# Fitting a helical minibinder to a DUF3775 protein

A surface that mixes charged and greasy side chains poses a double problem. Its carboxylates need positive partners to make up for the water they lose, while its nonpolar patches need side chains of matching size and shape. The target here, a DUF3775 domain-containing protein from Hyphomicrobiales, presents such a surface to a 65-residue minibinder.

Target sequence: MTIRDESPVELNISVSTVHEIILHARAYDVKVAPGVGAEGSNPIDDDEMRILESRRDDYTGPELRAVINGLNDSEAVDLIALAWIGRGDFDRASFEEARALAVDRHGDKNADYLMGMPLLGDYLEEGLAELGHPVSEEGE

Starting binder: QRRRRRRRRRLIERLLRRYPEYRDIGEEVLEEIFGGNLDLFDSKKLERFAKRFFERMRKRAEENQ

At the outset, the binder's arginine-rich helix 1 pairs R7 and R14 with target E126, and R18 with target D122. Binder L11, L15, L46 and A50 gather around target L119, while binder Y19 and F54 rest on target V30. From helix 3, binder E47 reaches target R87 and Y123.

All structures and binding outcomes here are computed by a model, and none is measured. Each variant is built on the incumbent, the best design so far, and compared with it. Changes always refer to binder residues.

## The contact faces of helices 1 and 3

With A50T, the binder is predicted to bind the target less avidly. The alanine's methyl group, on helix 3, sits against target P118 and L119. Threonine adds a branch and a hydroxyl, and the model no longer places the binder reliably. Crowding in a tight nonpolar spot is a plausible cause, so A50 stays.

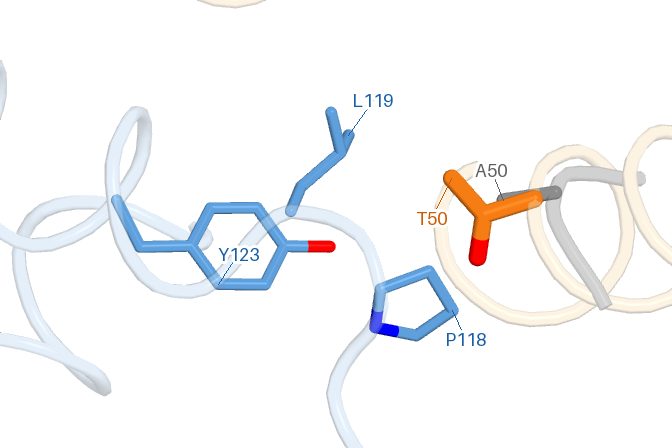
A50T beside target P118, L119 and Y123, with the old side chain in gray, the new one in orange and target residues in blue. The close-ups each come from a single predicted structure, whose polar contacts are dashed; the discussion ignores those that don't recur across predictions.

Predicted affinity for the variant combining R7Y and R8Q goes down. On helix 1, R7 forms a salt bridge with target E126, while R8 only grazes target R87. Both replacements are neutral, and the variant has no dependable pose. Losing the salt bridge may matter, but the changes cannot be judged separately, and both are dropped.

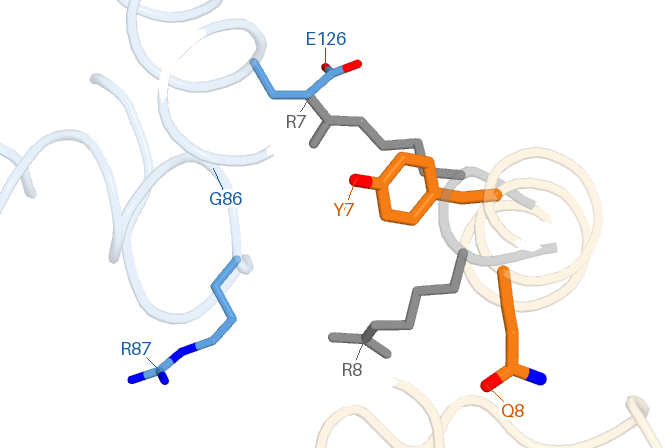
R7Y and R8Q near target G86, R87 and E126, with the variant laid onto the earlier design's pose.

For S43M, on helix 3, the predicted call is reduced binding. The small, polar serine lies against target R87. Methionine is longer and greasier, which may suit this charged edge poorly, although the docking is too uncertain to show a specific clash. The incumbent keeps its serine.

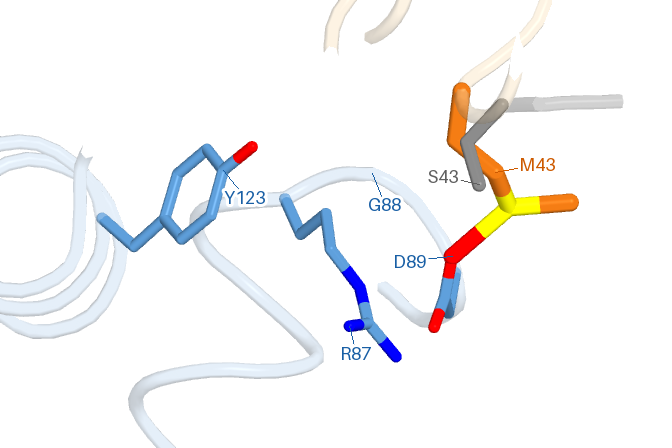
S43M next to target R87, G88, D89 and Y123.

## Around target V30

The modelled consequence of Y19W is that binding worsens. Y19, in the loop after helix 1, leans on target V30. Tryptophan preserves the aromatic character, but its larger ring system may not fit the same space. No trustworthy pose emerges, and Y19 remains.

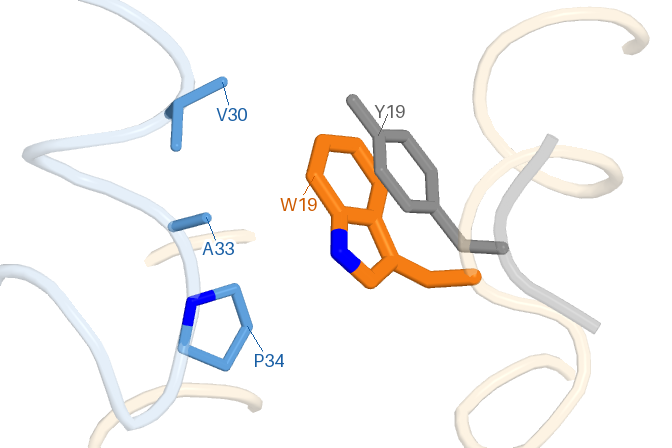
Y19W near target V30, A33 and P34.

With F54L, the binder is expected to hold the target less tightly. F54 meets target V30 from helix 3. Leucine is also hydrophobic, yet the model cannot settle on a placement for this variant. The reach and flat face of the phenyl ring may be what count, and it is retained.

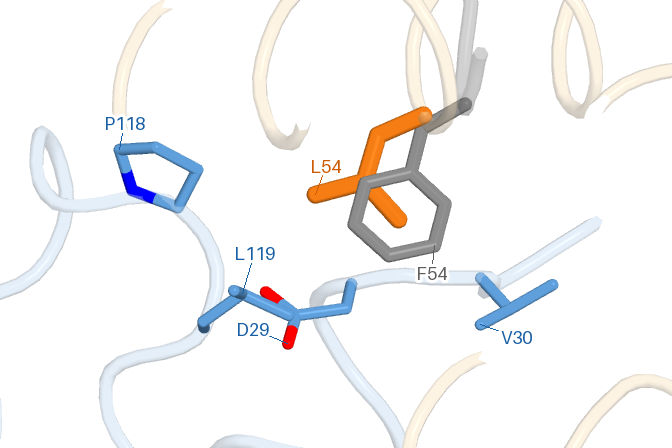
F54L with target D29, V30, P118 and L119.

Predicted affinity for the M57L variant rises sharply. M57, one turn beyond F54 on helix 3, makes no consistent contact with the target, whereas L57 packs against target V30. Leucine is less flexible than methionine and probably offers the valine a better-defined surface. On helix 1, binder R3 also gains a salt bridge to target E130, and R4 meets target G88, so the benefit may extend beyond the local contact. This variant becomes the incumbent.

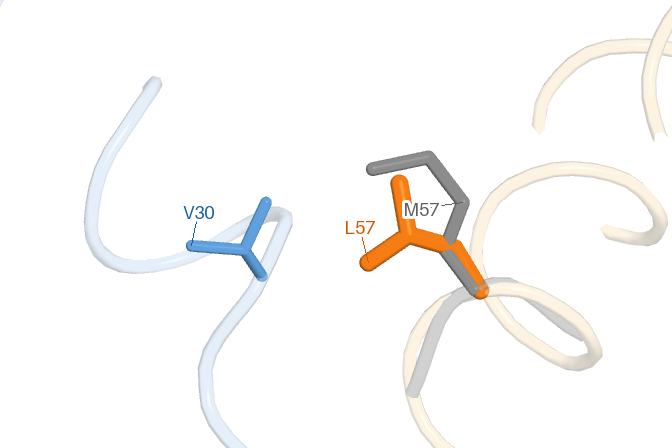
M57L beside target V30, with the old binder laid onto the new pose.

## Helix 1 and the acidic patch

For R14I together with L15N, the predicted call is greatly reduced binding. R14 pairs with target E126, and L15 covers target L119. The changes put a hydrocarbon where a charge met a charge, and a polar amide where two leucines met. Either mismatch could explain why the binder no longer docks convincingly. Neither change is kept.

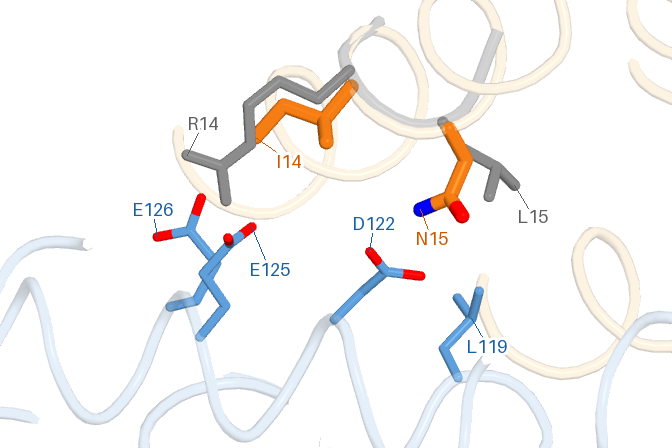
R14I and L15N near target L119, D122, E125 and E126, with the variant laid onto the earlier design's pose.

Under R3E, modelled binding worsens markedly. R3, near the start of helix 1, pairs with target E130, but glutamate finds no stable partner. The pose shifts, and binder R4 and R18 lose their packing on target G88 and R26, respectively. Repulsion from the acidic surface is a likely contributor, though a charge reversal cannot reveal what the original salt bridge is worth. R3 stays.

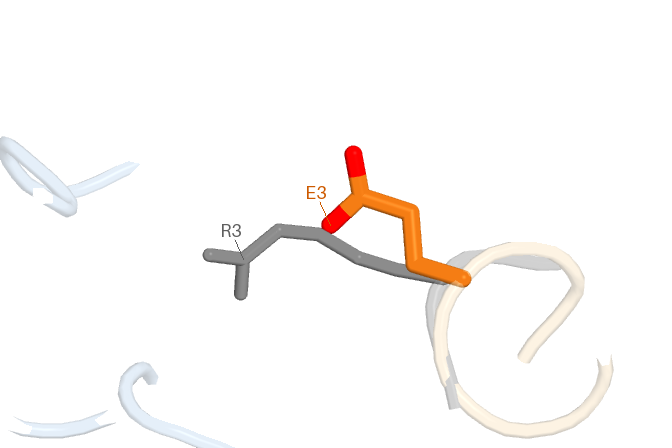
R3E, with the old binder laid onto the new pose and no target residue near enough to draw.

With R14K and A50G together, the binder is predicted to bind more avidly. Lysine preserves the salt bridge to target E126, while glycine, lacking alanine's methyl, only brushes target P118 and L119. On helix 3, binder S43 gains a hydrogen bond to target D89, L46 packs on target Y123, and E47 packs on target R87. Binder R7 loses its packing on target E126.

Removing the methyl may let helix 3 settle differently, which would fit threonine's poor showing at position 50. Neither change is tested alone, however, so the credit is shared, and both enter the incumbent.

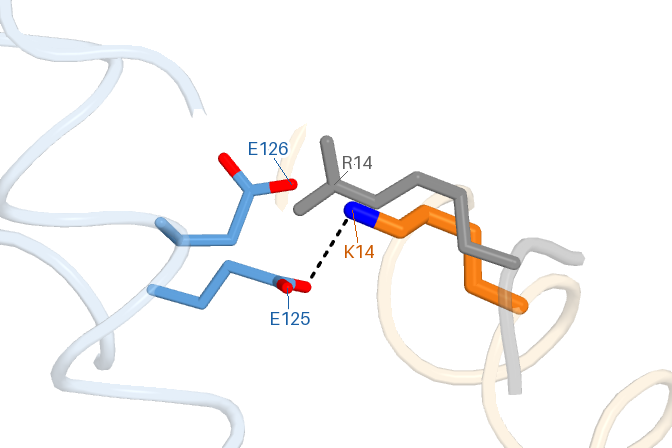
R14K beside target E125 and E126.

## Around target Y123 and the nearby loop

Predicted affinity for the E47D variant falls steeply. From helix 3, E47 forms a salt bridge with target R87 and a hydrogen bond with target Y123. Aspartate carries the same charge on a shorter arm, and the binder adopts a different pose. There D47 pairs with target R26, touches target H19 and V135, and lies near the like charge of target E125. Glutamate's length appears necessary to reach its original partners, so it stays.

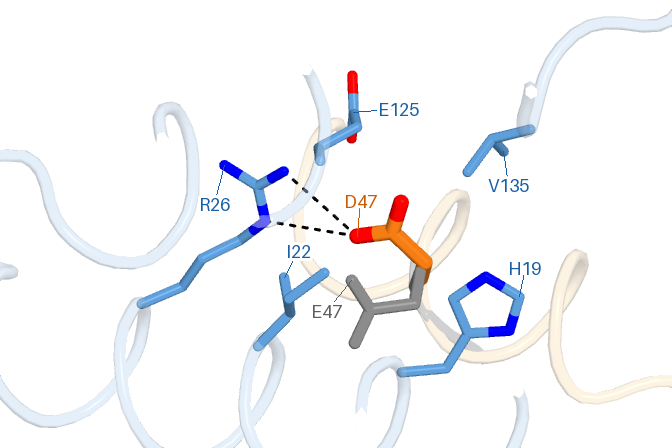
E47D near target H19, R26, E125 and V135, with the old binder laid onto the new pose.

For L11I, on helix 1, the predicted call is enhanced binding. Both isomers pack against target D122, Y123 and E126, so the immediate partners do not explain the gain. The differences lie elsewhere: binder R7 now packs on target G86 and E126 and donates a hydrogen bond to the backbone of target F90, while binder S43 loses its bond to target D89. Isoleucine branches closer to the backbone and may subtly reseat the helix. The change is carried forward.

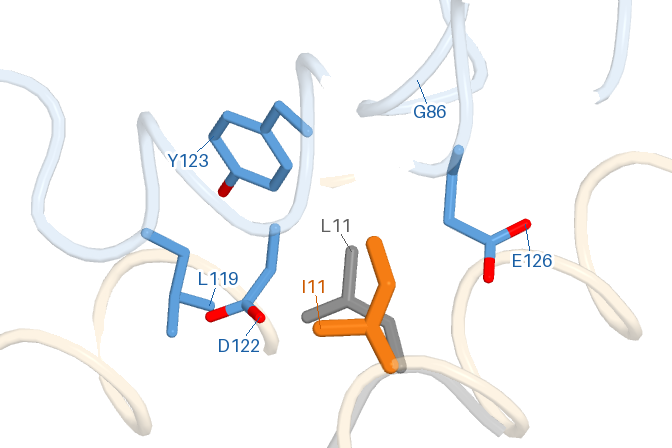
L11I among target G86, L119, D122, Y123 and E126.

When R7K is paired with E62L, modelled binding holds roughly steady. Like arginine, K7 bonds to the backbone of target I85 and F90 and forms a salt bridge with target E130. At the far end of helix 3, E62 barely reaches target V32, whereas L62 packs on target V32 and I44, and binder K59 and E63 also gain contacts. Meanwhile, binder R10 and I11 lose packing on target E126 and D122, respectively. Gains and losses may cancel, and the incumbent stands.

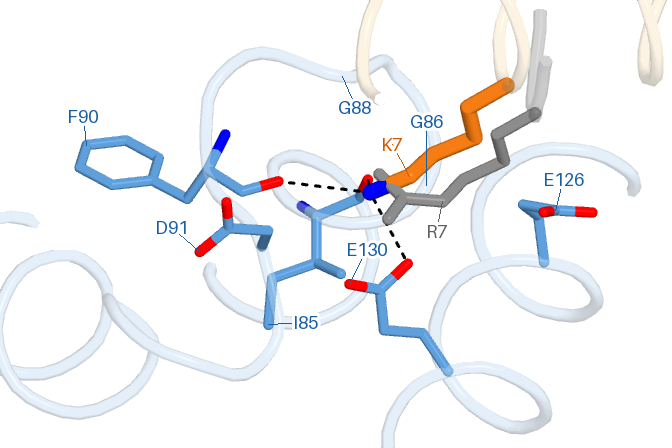
R7K with target I85, G86, F90, E126 and E130.

## The hydrophobic middle of the site

With F54T, the binder is expected to bind far less avidly. In the incumbent, F54 spans target D29 and V30, but the small, polar threonine touches only D29. Binder R58 gains contacts with target Y28 and D29, while binder R8 loses its hold on target R87 and G88, and I11 on target D122. Taken with F54L, this suggests that the position needs a large nonpolar surface. Phenylalanine stays.

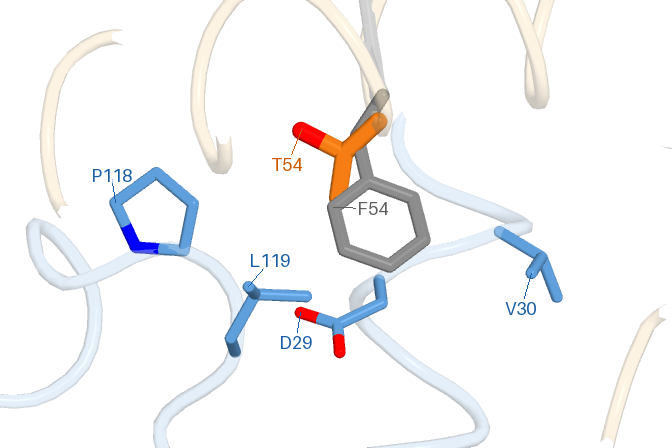
F54T near target D29, V30, P118 and L119.

Predicted affinity for the L15Y variant drops heavily. L15 makes a simple aliphatic contact from helix 1 to target L119. Tyrosine brings a rigid ring and a hydroxyl, and the model finds no credible arrangement for the complex. Excess bulk or buried polarity could be responsible, and the latter would also fit the variant containing L15N. Leucine is retained.

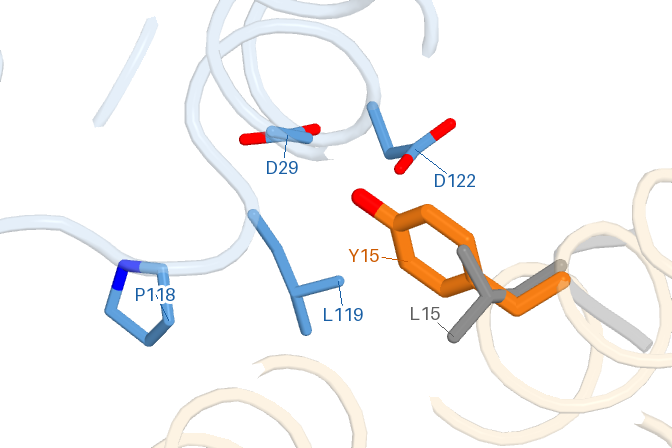
L15Y near target D29, P118, L119 and D122, with the variant laid onto the earlier design's pose.

## The outer stretches of helices 1 and 3

For R3P, the predicted call is essentially no effect on binding. The salt bridge to target E130 disappears, and proline makes no lasting contact of its own. Proline is often tolerated in a helix's first turn, and binder R7 also pairs with E130 in this incumbent. The arginine therefore seems dispensable here, suggesting that R3E suffered mainly from its negative charge. With no clear gain, R3 remains.

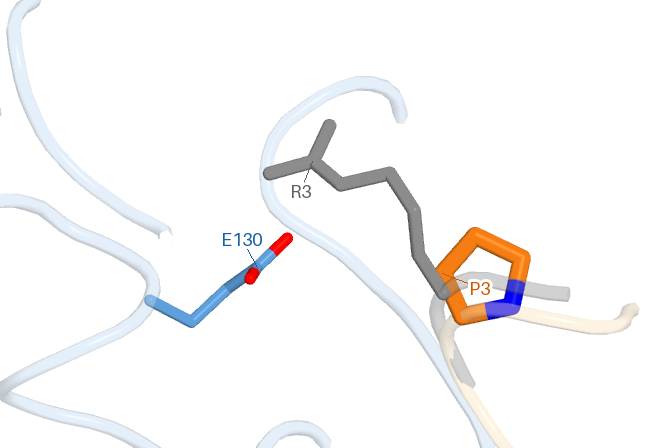
R3P beside target E130.

With R7F and K51R combined, modelled binding worsens severely. F7 still packs around target I85, G86 and E126, but its ring can supply neither arginine's hydrogen bonds to the target backbone nor the salt bridge to E130. Binder R4 also loses its contacts with target D89, F90 and D91. On helix 3, R51 touches target P118 just as lysine does. Position 7 is thus the likelier cause, in keeping with the variants containing R7Y and R7K, although it is not isolated. Both changes are discarded.

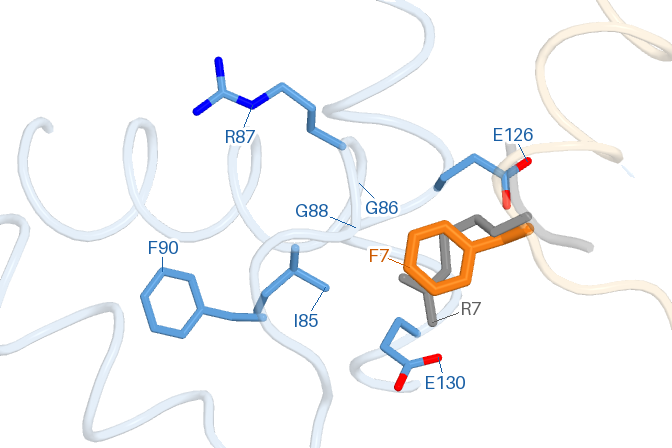
R7F among target I85, G86, G88, F90, E126 and E130.

With E62I, the binder is predicted to bind about as well as before. Where glutamate merely skims target V32, isoleucine packs against target V32, I44 and M49. Binder K59 also reaches target M49, and E63 bonds to the backbone of target I44. As in the variant containing E62L, extra contacts at the tip of helix 3 bring no clear benefit, perhaps because this edge of the site is flexible. The incumbent is unchanged.

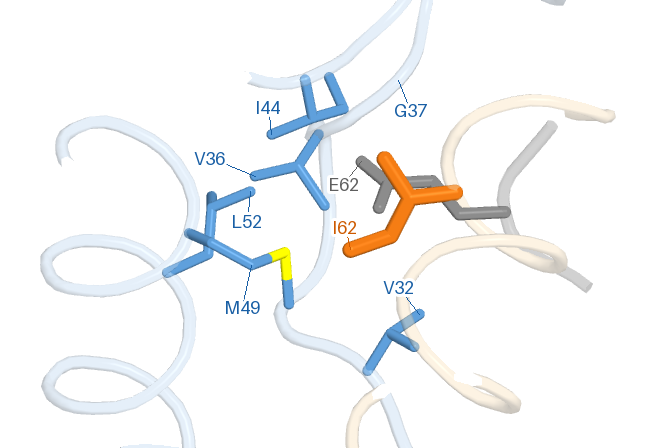
E62I near target V32, I44 and M49.

## What this target wants from a binder

The best design carries L11I, R14K, A50G and M57L. Its interface is modelled with confidence, and its predicted binding is far better than that of the starting binder.

Final binder: QRRRRRRRRRIIEKLLRRYPEYRDIGEEVLEEIFGGNLDLFDSKKLERFGKRFFERLRKRAEENQ

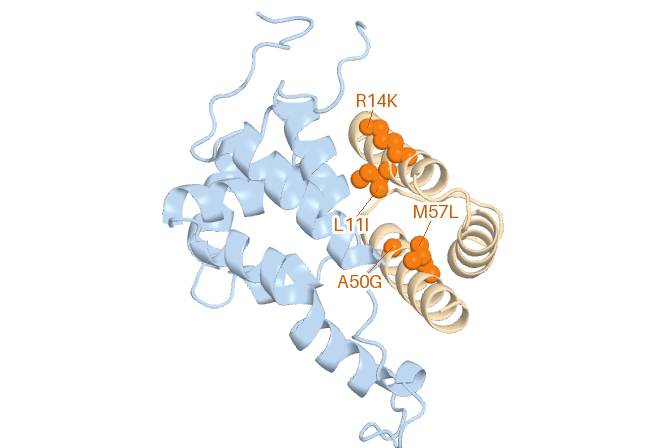
The whole final complex, with the target in pale blue, the binder in pale orange and side chains that differ from the start as orange spheres.

Along helix 1, the predictions favor positive side chains facing the target's acids. Position 7 appears to need a charged hydrogen-bond donor, arginine or lysine, for target E130 and the backbone of I85 and F90. Binder K14 serves target E125 and E126, while R4, R10 and R18 pair with target D91, E126 and D122, respectively. On helix 3, the preference at position 47 is for glutamate, long enough to reach target R87 and Y123.

For nonpolar packing, the predictions favor close shape matching: isoleucine at binder position 11 against target Y123, leucine at 15 against target L119, and Y19, F54 and L57 around target V30. Small residues suit positions 43 and 50, though glycine at 50 is supported only in combination with K14.

The predictions argue against a negative charge at position 3, a shorter acid at 47, a smaller side chain at 54, and added bulk at 15, 19, 43 or 50. Variants with an aromatic ring at 7 also fare poorly. A hydrophobic residue at 62 adds contacts without a clear gain in predicted affinity.